User: The target is a carrier domain-containing protein from Paenibacillus, and the binder is a nanobody.

Target sequence: MNTSRRDMVWKSMKRILAGCGAEESVLTEESCIGDPELELSSVRFIHAMVELENAFDVELDVRNIWNGDRRPLSELLNYIEAALQEAGS

Starting nanobody: QVQLVESGGGLVQAGGSLRLSCAASGFTFPIDEMNWFRRAPGKEREFVAAINWSDGSTFYTDSVQGRFTISRDHAKNTVSLQMNSLRPEDTAVYYCAAFVLRGGRILKYWGQGTRVTVSA

Backbone model:
Amino acid sequence: MNTSRRDMVWKSMKRILAGCGAEESVLTEESCIGDPELELSSVRFIHAMVELENAFDVELDVRNIWNGDRRPLSELLNYIEAALQEAGS
Amino acid sequence: QVQLVESGGGLVQAGGSLRLSCAASGFTFPIDEMNWFRRAPGKEREFVAAINWSDGSTFYTDSVQGRFTISRDHAKNTVSLQMNSLRPEDTAVYYCAAFVLRGGRILKYWGQGTRVTVSA
């Protein structure tokens, strides 16, 4: 029963990524960090990860999330949800 | 001991300019990104500008795009923020931040802040 919490996290994640250059209206959970529409240069990637950590009070392991394969945003969303569930926030 | 020290804040009238500086010292490992954040009274800290330390690429929040310029000086190990066409809503404490990618984590180092007040 995490649908509303997942939706809130997803909306916040999209807003943060859009602030880093992505167009919010085209983002889906299947979008990948390396996709051209995200336009995440190295400076924007670091900023996006820091903003996500701040927004959700979590610590991201960027190697495990982005380990050379293109991975969908749903995996990052799942990770954040799991971290929030364990923190009880 | 890692240290970031901001300077250059002050009081300025709307339409004016200020230049902030941040001196980094004590880093024994490469900095990946230097940033400016700000906190206005009663608000959360928000991102302003970032620069990649090695390649110089920049990124700005929408509200400052075209008015603020972030730059770096490798010789002095400093980052600067040139703030032009200042508005009362730019009033805030401005913080310098260094982000370091190490061991798959993002280490974050913060300065103490410098106050900028923009009067109408």

Where is the binding site?

Expert: It centres on a target helix bearing Val43, Ile46, His47 and Val50, beside a loop running from Glu59 to Arg63. The nanobody's three binding loops, CDR1 to CDR3, meet the helix, and CDR3 also follows the target loop. Numbering is sequential along each chain, without an antibody scheme. All structures and binding outcomes here are computed rather than measured.

User: In the first trial, does the S57D and L101I variant retain less affinity than the start?

Expert: No, it is predicted to hold more, and becomes the parent sequence, the best design so far. In CDR2, Ser57 only grazes the target, whereas Asp57 hydrogen-bonds to target Ser41 and rests against Val43. In CDR3, Ile101 keeps leucine's contact with target Ile46 and adds Val62, although binder Ile106 loses target Met49. Either replacement could supply the gain.

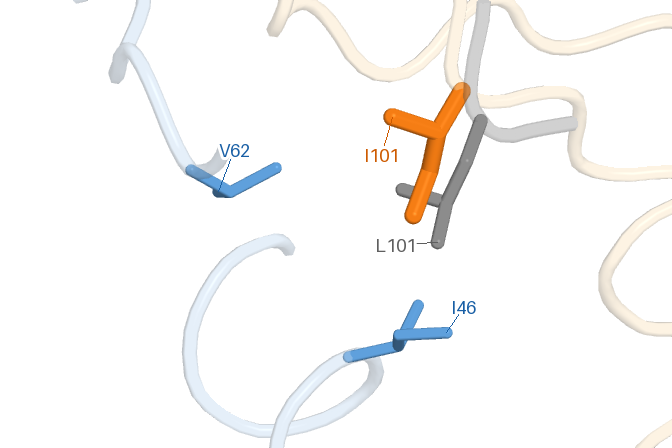
L101I is shown with the old side chain gray, the new one orange, and target Ile46 and Val62 blue. In every panel, a dashed line is a polar contact in that particular model; the text counts only contacts that most of the models share.

User: True or false: G104I with I106S strengthens binding.

Expert: False; predicted binding gets far weaker. In the parent sequence, Gly104 shares a backbone hydrogen bond with target Val62, and Ile106 covers target Val50 and Val62. The variant has no reliable modelled placement, but polar serine plausibly suits those valines poorly, while branched isoleucine may strain CDR3.

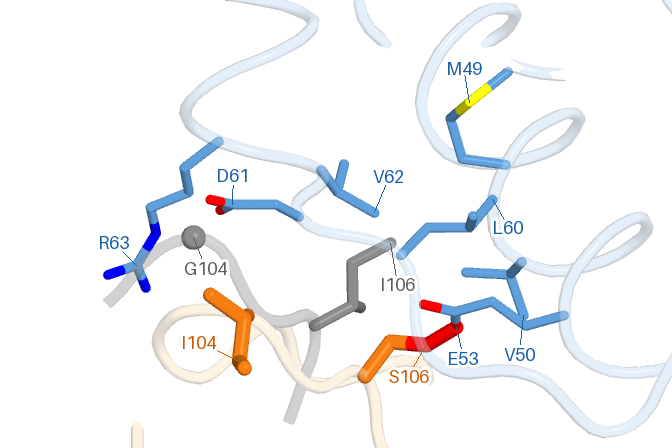
G104I and I106S appear with target residues including Val50 and Val62.

User: How does the F99I and G104L variant bind compared with the parent sequence?

Expert: It is predicted to bind far more weakly. The replacements remove the CDR3 ring lying against target Val50 and the flexible glycine beside Val62. No dependable bound arrangement emerges, and their effects cannot be separated.

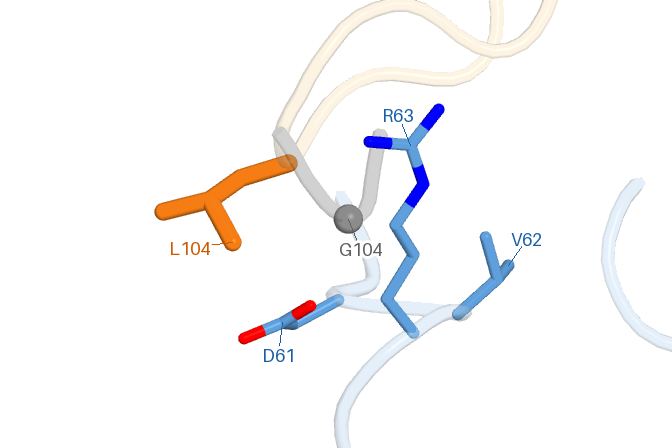
G104L is drawn with target Asp61, Val62 and Arg63.

User: Does the F59T and I106S variant retain less affinity?

Expert: Yes, far less by prediction. Phe59 in CDR2 spans target Cys20, Val43, Arg44 and His47, while Ile106 covers Val50 and Val62. Small polar side chains probably bury these surfaces poorly, though the variant's own position is uncertain.

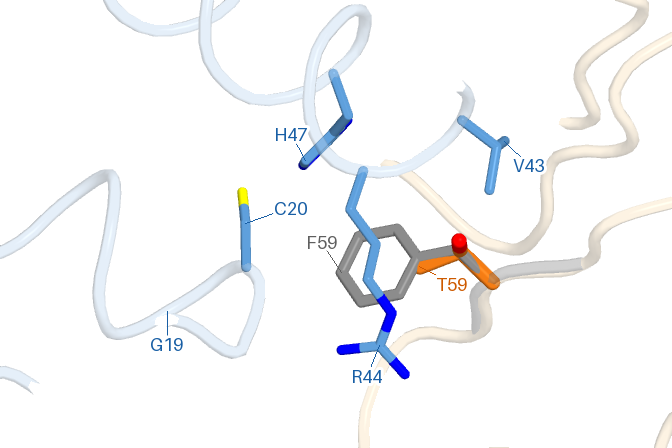
F59T, laid onto the earlier design's pose, appears with target Cys20, Val43, Arg44 and His47.

User: True or false: R105K strengthens binding.

Expert: False; computed binding is essentially unchanged, so Arg105 stays. Both side chains lie against target Glu59 and form a salt bridge with it, suggesting that either positive group serves at this CDR3 position.

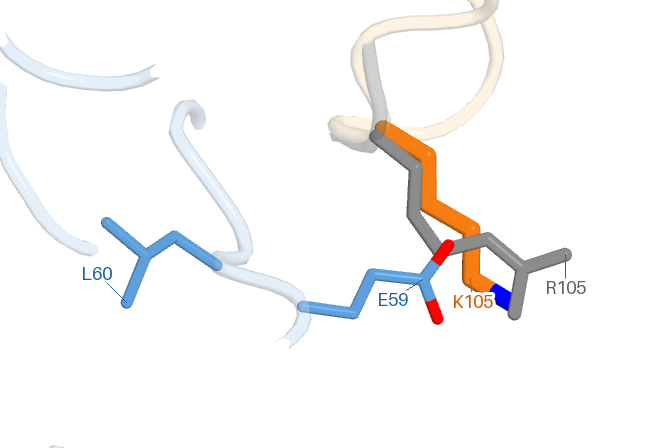
R105K is shown with target Glu59 and Leu60.

User: Describe how the G104Y variant binds compared with the parent sequence.

Expert: It is expected to bind more weakly. Tyr104 keeps the backbone bond to target Val62 and adds contact with Asp61 and Arg63. However, binder Ile101 loses Val62, and Gly103 loses its backbone hydrogen bond to Arg63. Accommodating the ring seems to disturb its CDR3 neighbours.

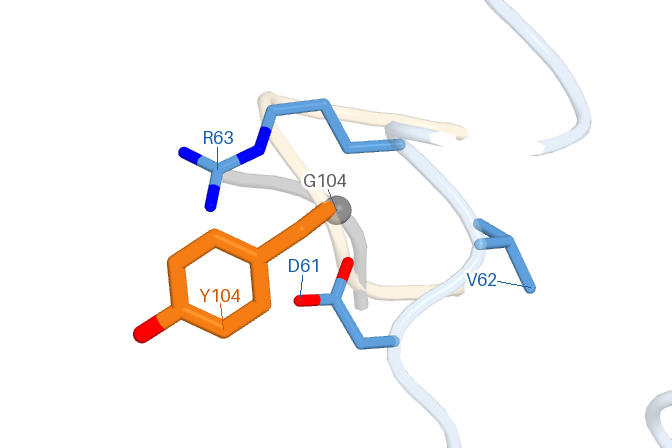
G104Y appears with target Asp61, Val62 and Arg63.

User: Does the R105G variant retain less affinity?

Expert: Yes, it is predicted to retain less. Glycine gives up the salt bridge to target Glu59 and only brushes Leu60 and Asp61. The backbone bonds from binder Gly103 and Gly104 to the target loop also disappear, so a long, positive side chain may help hold this stretch in place.

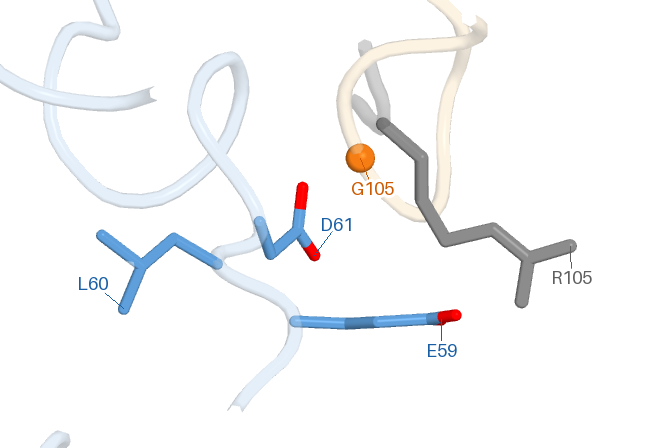
R105G is drawn with target Glu59, Leu60 and Asp61.

User: True or false: I51F strengthens binding.

Expert: True, predicted binding improves, and Phe51 joins the parent sequence. Ile51 in CDR2 scarcely reaches target Val43, and Phe51 makes no consistent target contact. Binder Asn52 trades its hydrogen bond to target Ser42 for packing against Val43, while Ile101 loses target Val62. The contacts do not clearly explain the gain, which may come indirectly from CDR2's shape.

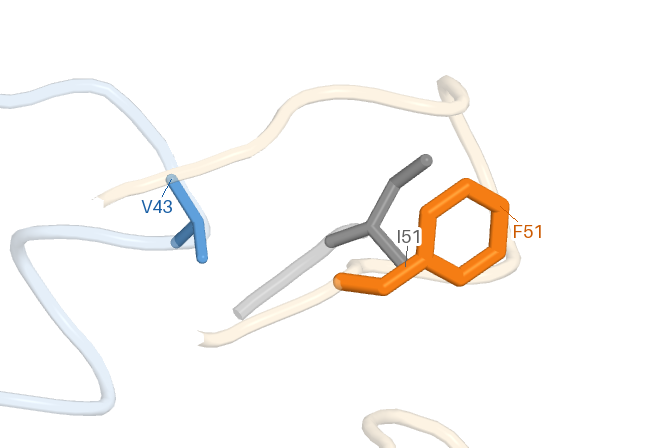
I51F is shown with target Val43.

User: How does the I106L variant compare with that parent sequence?

Expert: Its modelled binding is weaker. Leu106 keeps isoleucine's contact with target Val50 and adds Met49 and Glu53, and binder Phe99 gains target Ile46. Yet binder Lys108 loses its hold on Val50. Side-chain shape seems to matter more here than wider contact.

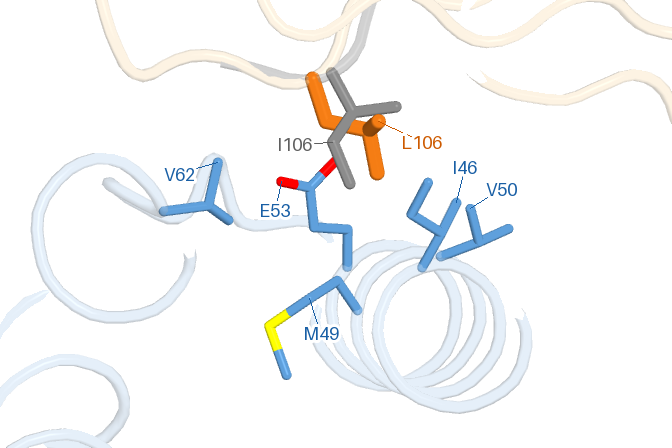
I106L appears with target residues including Met49, Val50 and Glu53.

User: Does the E33Q and G103D variant retain less affinity?

Expert: No, it is predicted to hold more, and both replacements are carried forward. Gln33 in CDR1 lies against target Val43 and Ile46 as glutamate does, and Asp103 keeps glycine's backbone bond to target Arg63. These unchanged contacts leave the gain unexplained. A neutral amide may suit the hydrophobic patch better, or aspartate may complement the nearby arginine.

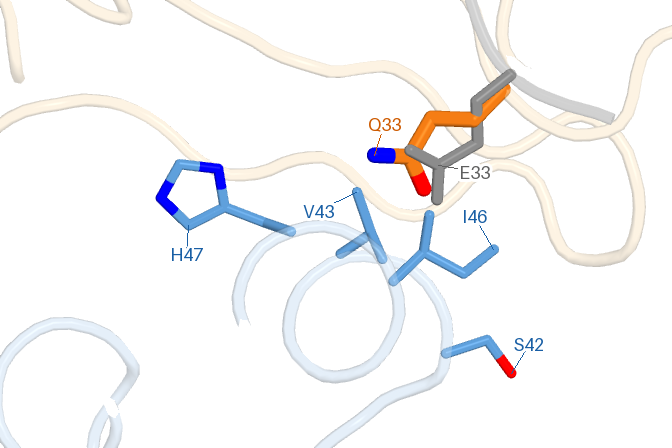
E33Q is drawn with target Ser42, Val43, Ile46 and His47.

User: True or false: F51Y with G104M strengthens binding.

Expert: False; computed binding gets weaker. Either ring at position 51 only skims target Val43. Met104 preserves the backbone bond to target Val62 and adds contact with Asp61 and Arg63, while binder Ile101 reaches target Trp66. But Asp103 loses its backbone bond to Arg63. This echoes G104Y, although Tyr51 may contribute too.

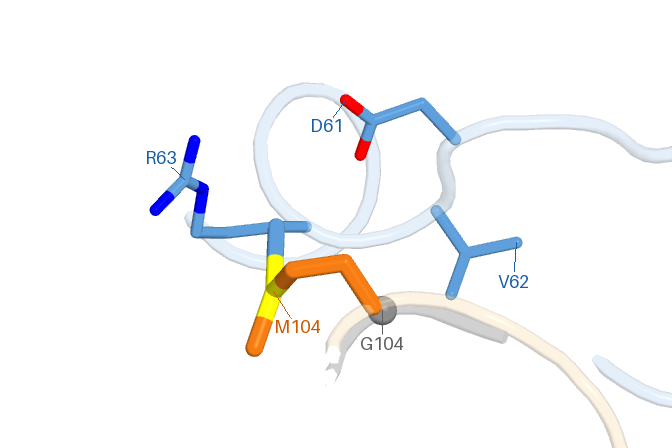
G104M is shown with target Asp61, Val62 and Arg63.

User: Describe how the N52V and F99L variant binds.

Expert: It is predicted to bind far more weakly than the parent sequence, where Asn52 meets target Val43 and Phe99 meets Val50. The variant cannot be placed with confidence. Both trials that swap Phe99 for an aliphatic residue fare badly, hinting that its ring matters, but neither isolates it.

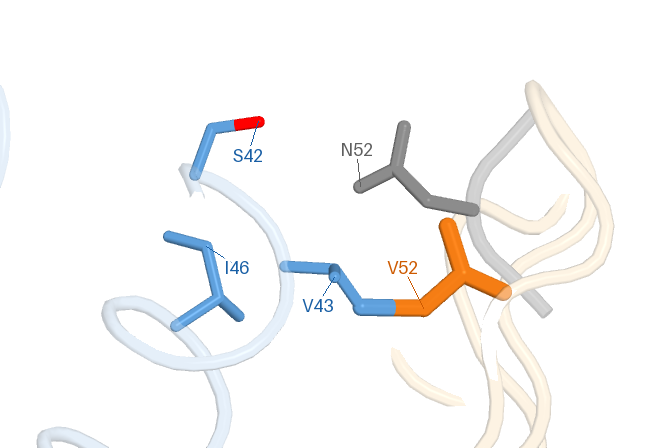
N52V appears with target Ser42, Val43 and Ile46.

User: Does the N52F and F59E variant retain less affinity?

Expert: Yes, its predicted affinity is far lower. Phe52 extends asparagine's contact with target Val43 to Ser42 and Ile46. The binder's new Glu59 still touches target Val43 and Arg44, forming a salt bridge with the latter, but loses Cys20 and His47. A charge pair may not repay the lost aromatic packing, or Phe52 may be too bulky.

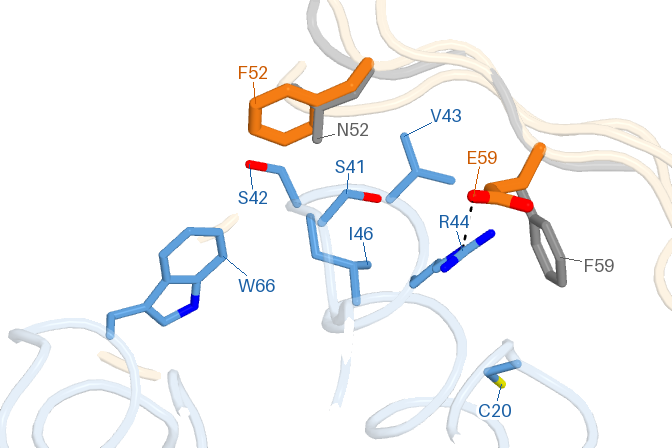
N52F and F59E are drawn with target residues including Cys20, Val43, Arg44 and Ile46.

User: True or false: I101P with G104P strengthens binding.

Expert: False; modelled binding is far weaker, with no trustworthy bound structure. In the parent sequence, Ile101 touches target Ile46 and Gly104 bonds to the backbone of Val62. Proline restricts the backbone and lacks an amide hydrogen, so either replacement could distort CDR3.

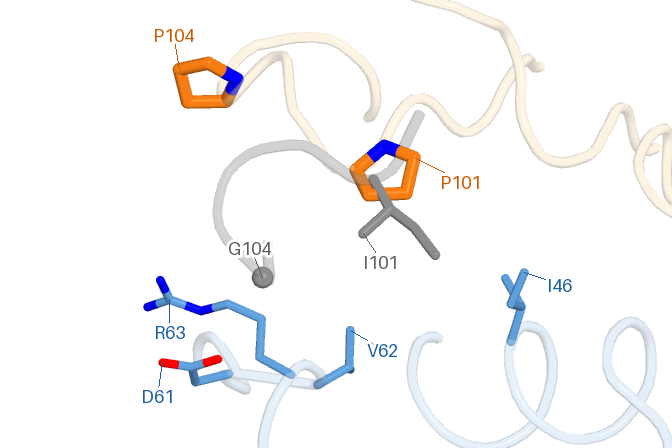
I101P and G104P, laid onto the earlier design's pose, appear with target Ile46, Asp61, Val62 and Arg63.

User: How does the F51I and I106Y variant bind compared with the parent sequence?

Expert: It is expected to bind far more weakly. Position 51 stays marginal to target Val43, and Tyr106 adds target Ile46 to Val50 and Val62. Binder Asn52 and Asp55 gain hydrogen bonds to target Ser42, but Ile101 loses Ile46, perhaps displaced by the tyrosine. Undoing the favourable I51F probably costs something too.

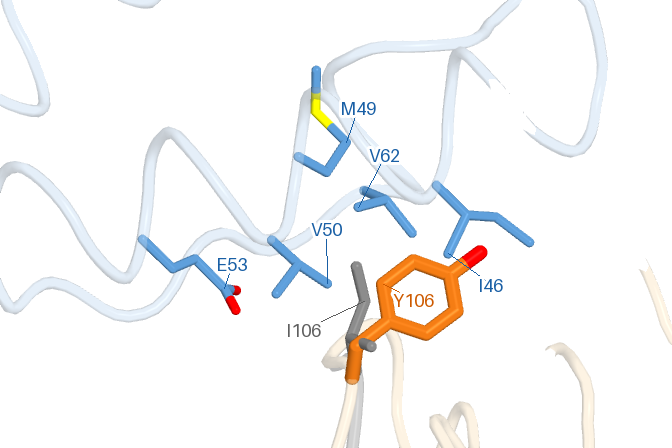
I106Y is shown with target residues including Ile46, Val50 and Val62.

User: Does the F51H and D103E variant retain less affinity?

Expert: No, it is predicted to retain about the same, and the parent sequence stays. His51, like phenylalanine, hardly meets target Val43, and Glu103 keeps the backbone bond to target Arg63. Preserving a ring and a negative charge may be enough.

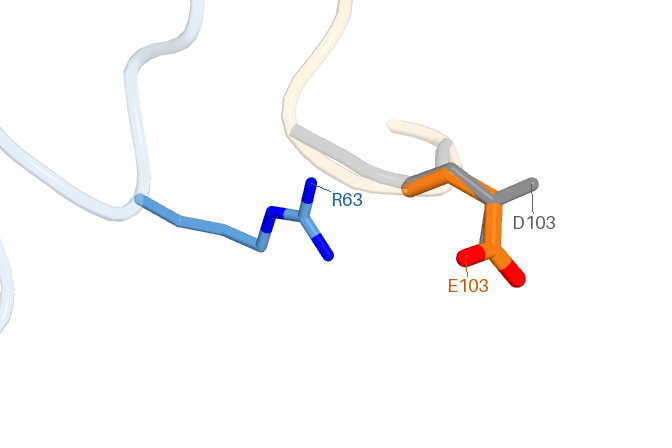
D103E appears with target Arg63.

User: Which design comes out best overall?

Expert: The one carrying E33Q, I51F, S57D, L101I and G103D. It is predicted to bind far better than the start, with moderate confidence in the modelled interface.

Final sequence: QVQLVESGGGLVQAGGSLRLSCAASGFTFPIDQMNWFRRAPGKEREFVAAFNWSDGDTFYTDSVQGRFTISRDHAKNTVSLQMNSLRPEDTAVYYCAAFVIRDGRILKYWGQGTRVTVSA

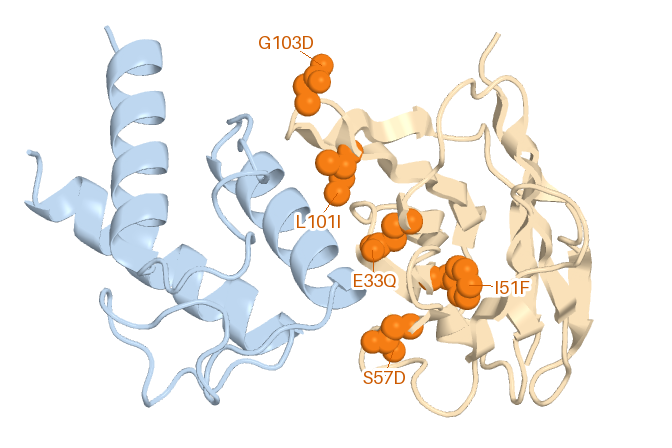
The whole final complex shows the target in pale blue and the binder in pale orange, with side chains that differ from the start as orange spheres.

User: What does this target want from a binder?

Expert: The predictions favor well-fitted hydrophobic cover for the target helix: aromatic Phe59 across Val43, Arg44, His47 and nearby Cys20, Phe99 on Val50, Ile101 on Ile46, and Ile106 between Val50 and Val62. Around these, the best design places neutral Gln33 against the helix, Asp57 by target Ser41 and an acid at binder position 103, though none is tested alone. A ring at binder position 51 appears to help indirectly.

Along the target loop, the predictions favor backbone hydrogen bonds from binder positions 103 and 104, glycine at 104, and arginine or lysine at 105 facing target Glu59. They argue against bulk at 104, glycine at 105 and even leucine at 106. On the less certain evidence of paired replacements, they also disfavor losing the rings at binder positions 59 and 99, valine or phenylalanine at 52, serine or tyrosine at 106, and proline at 101 and 104.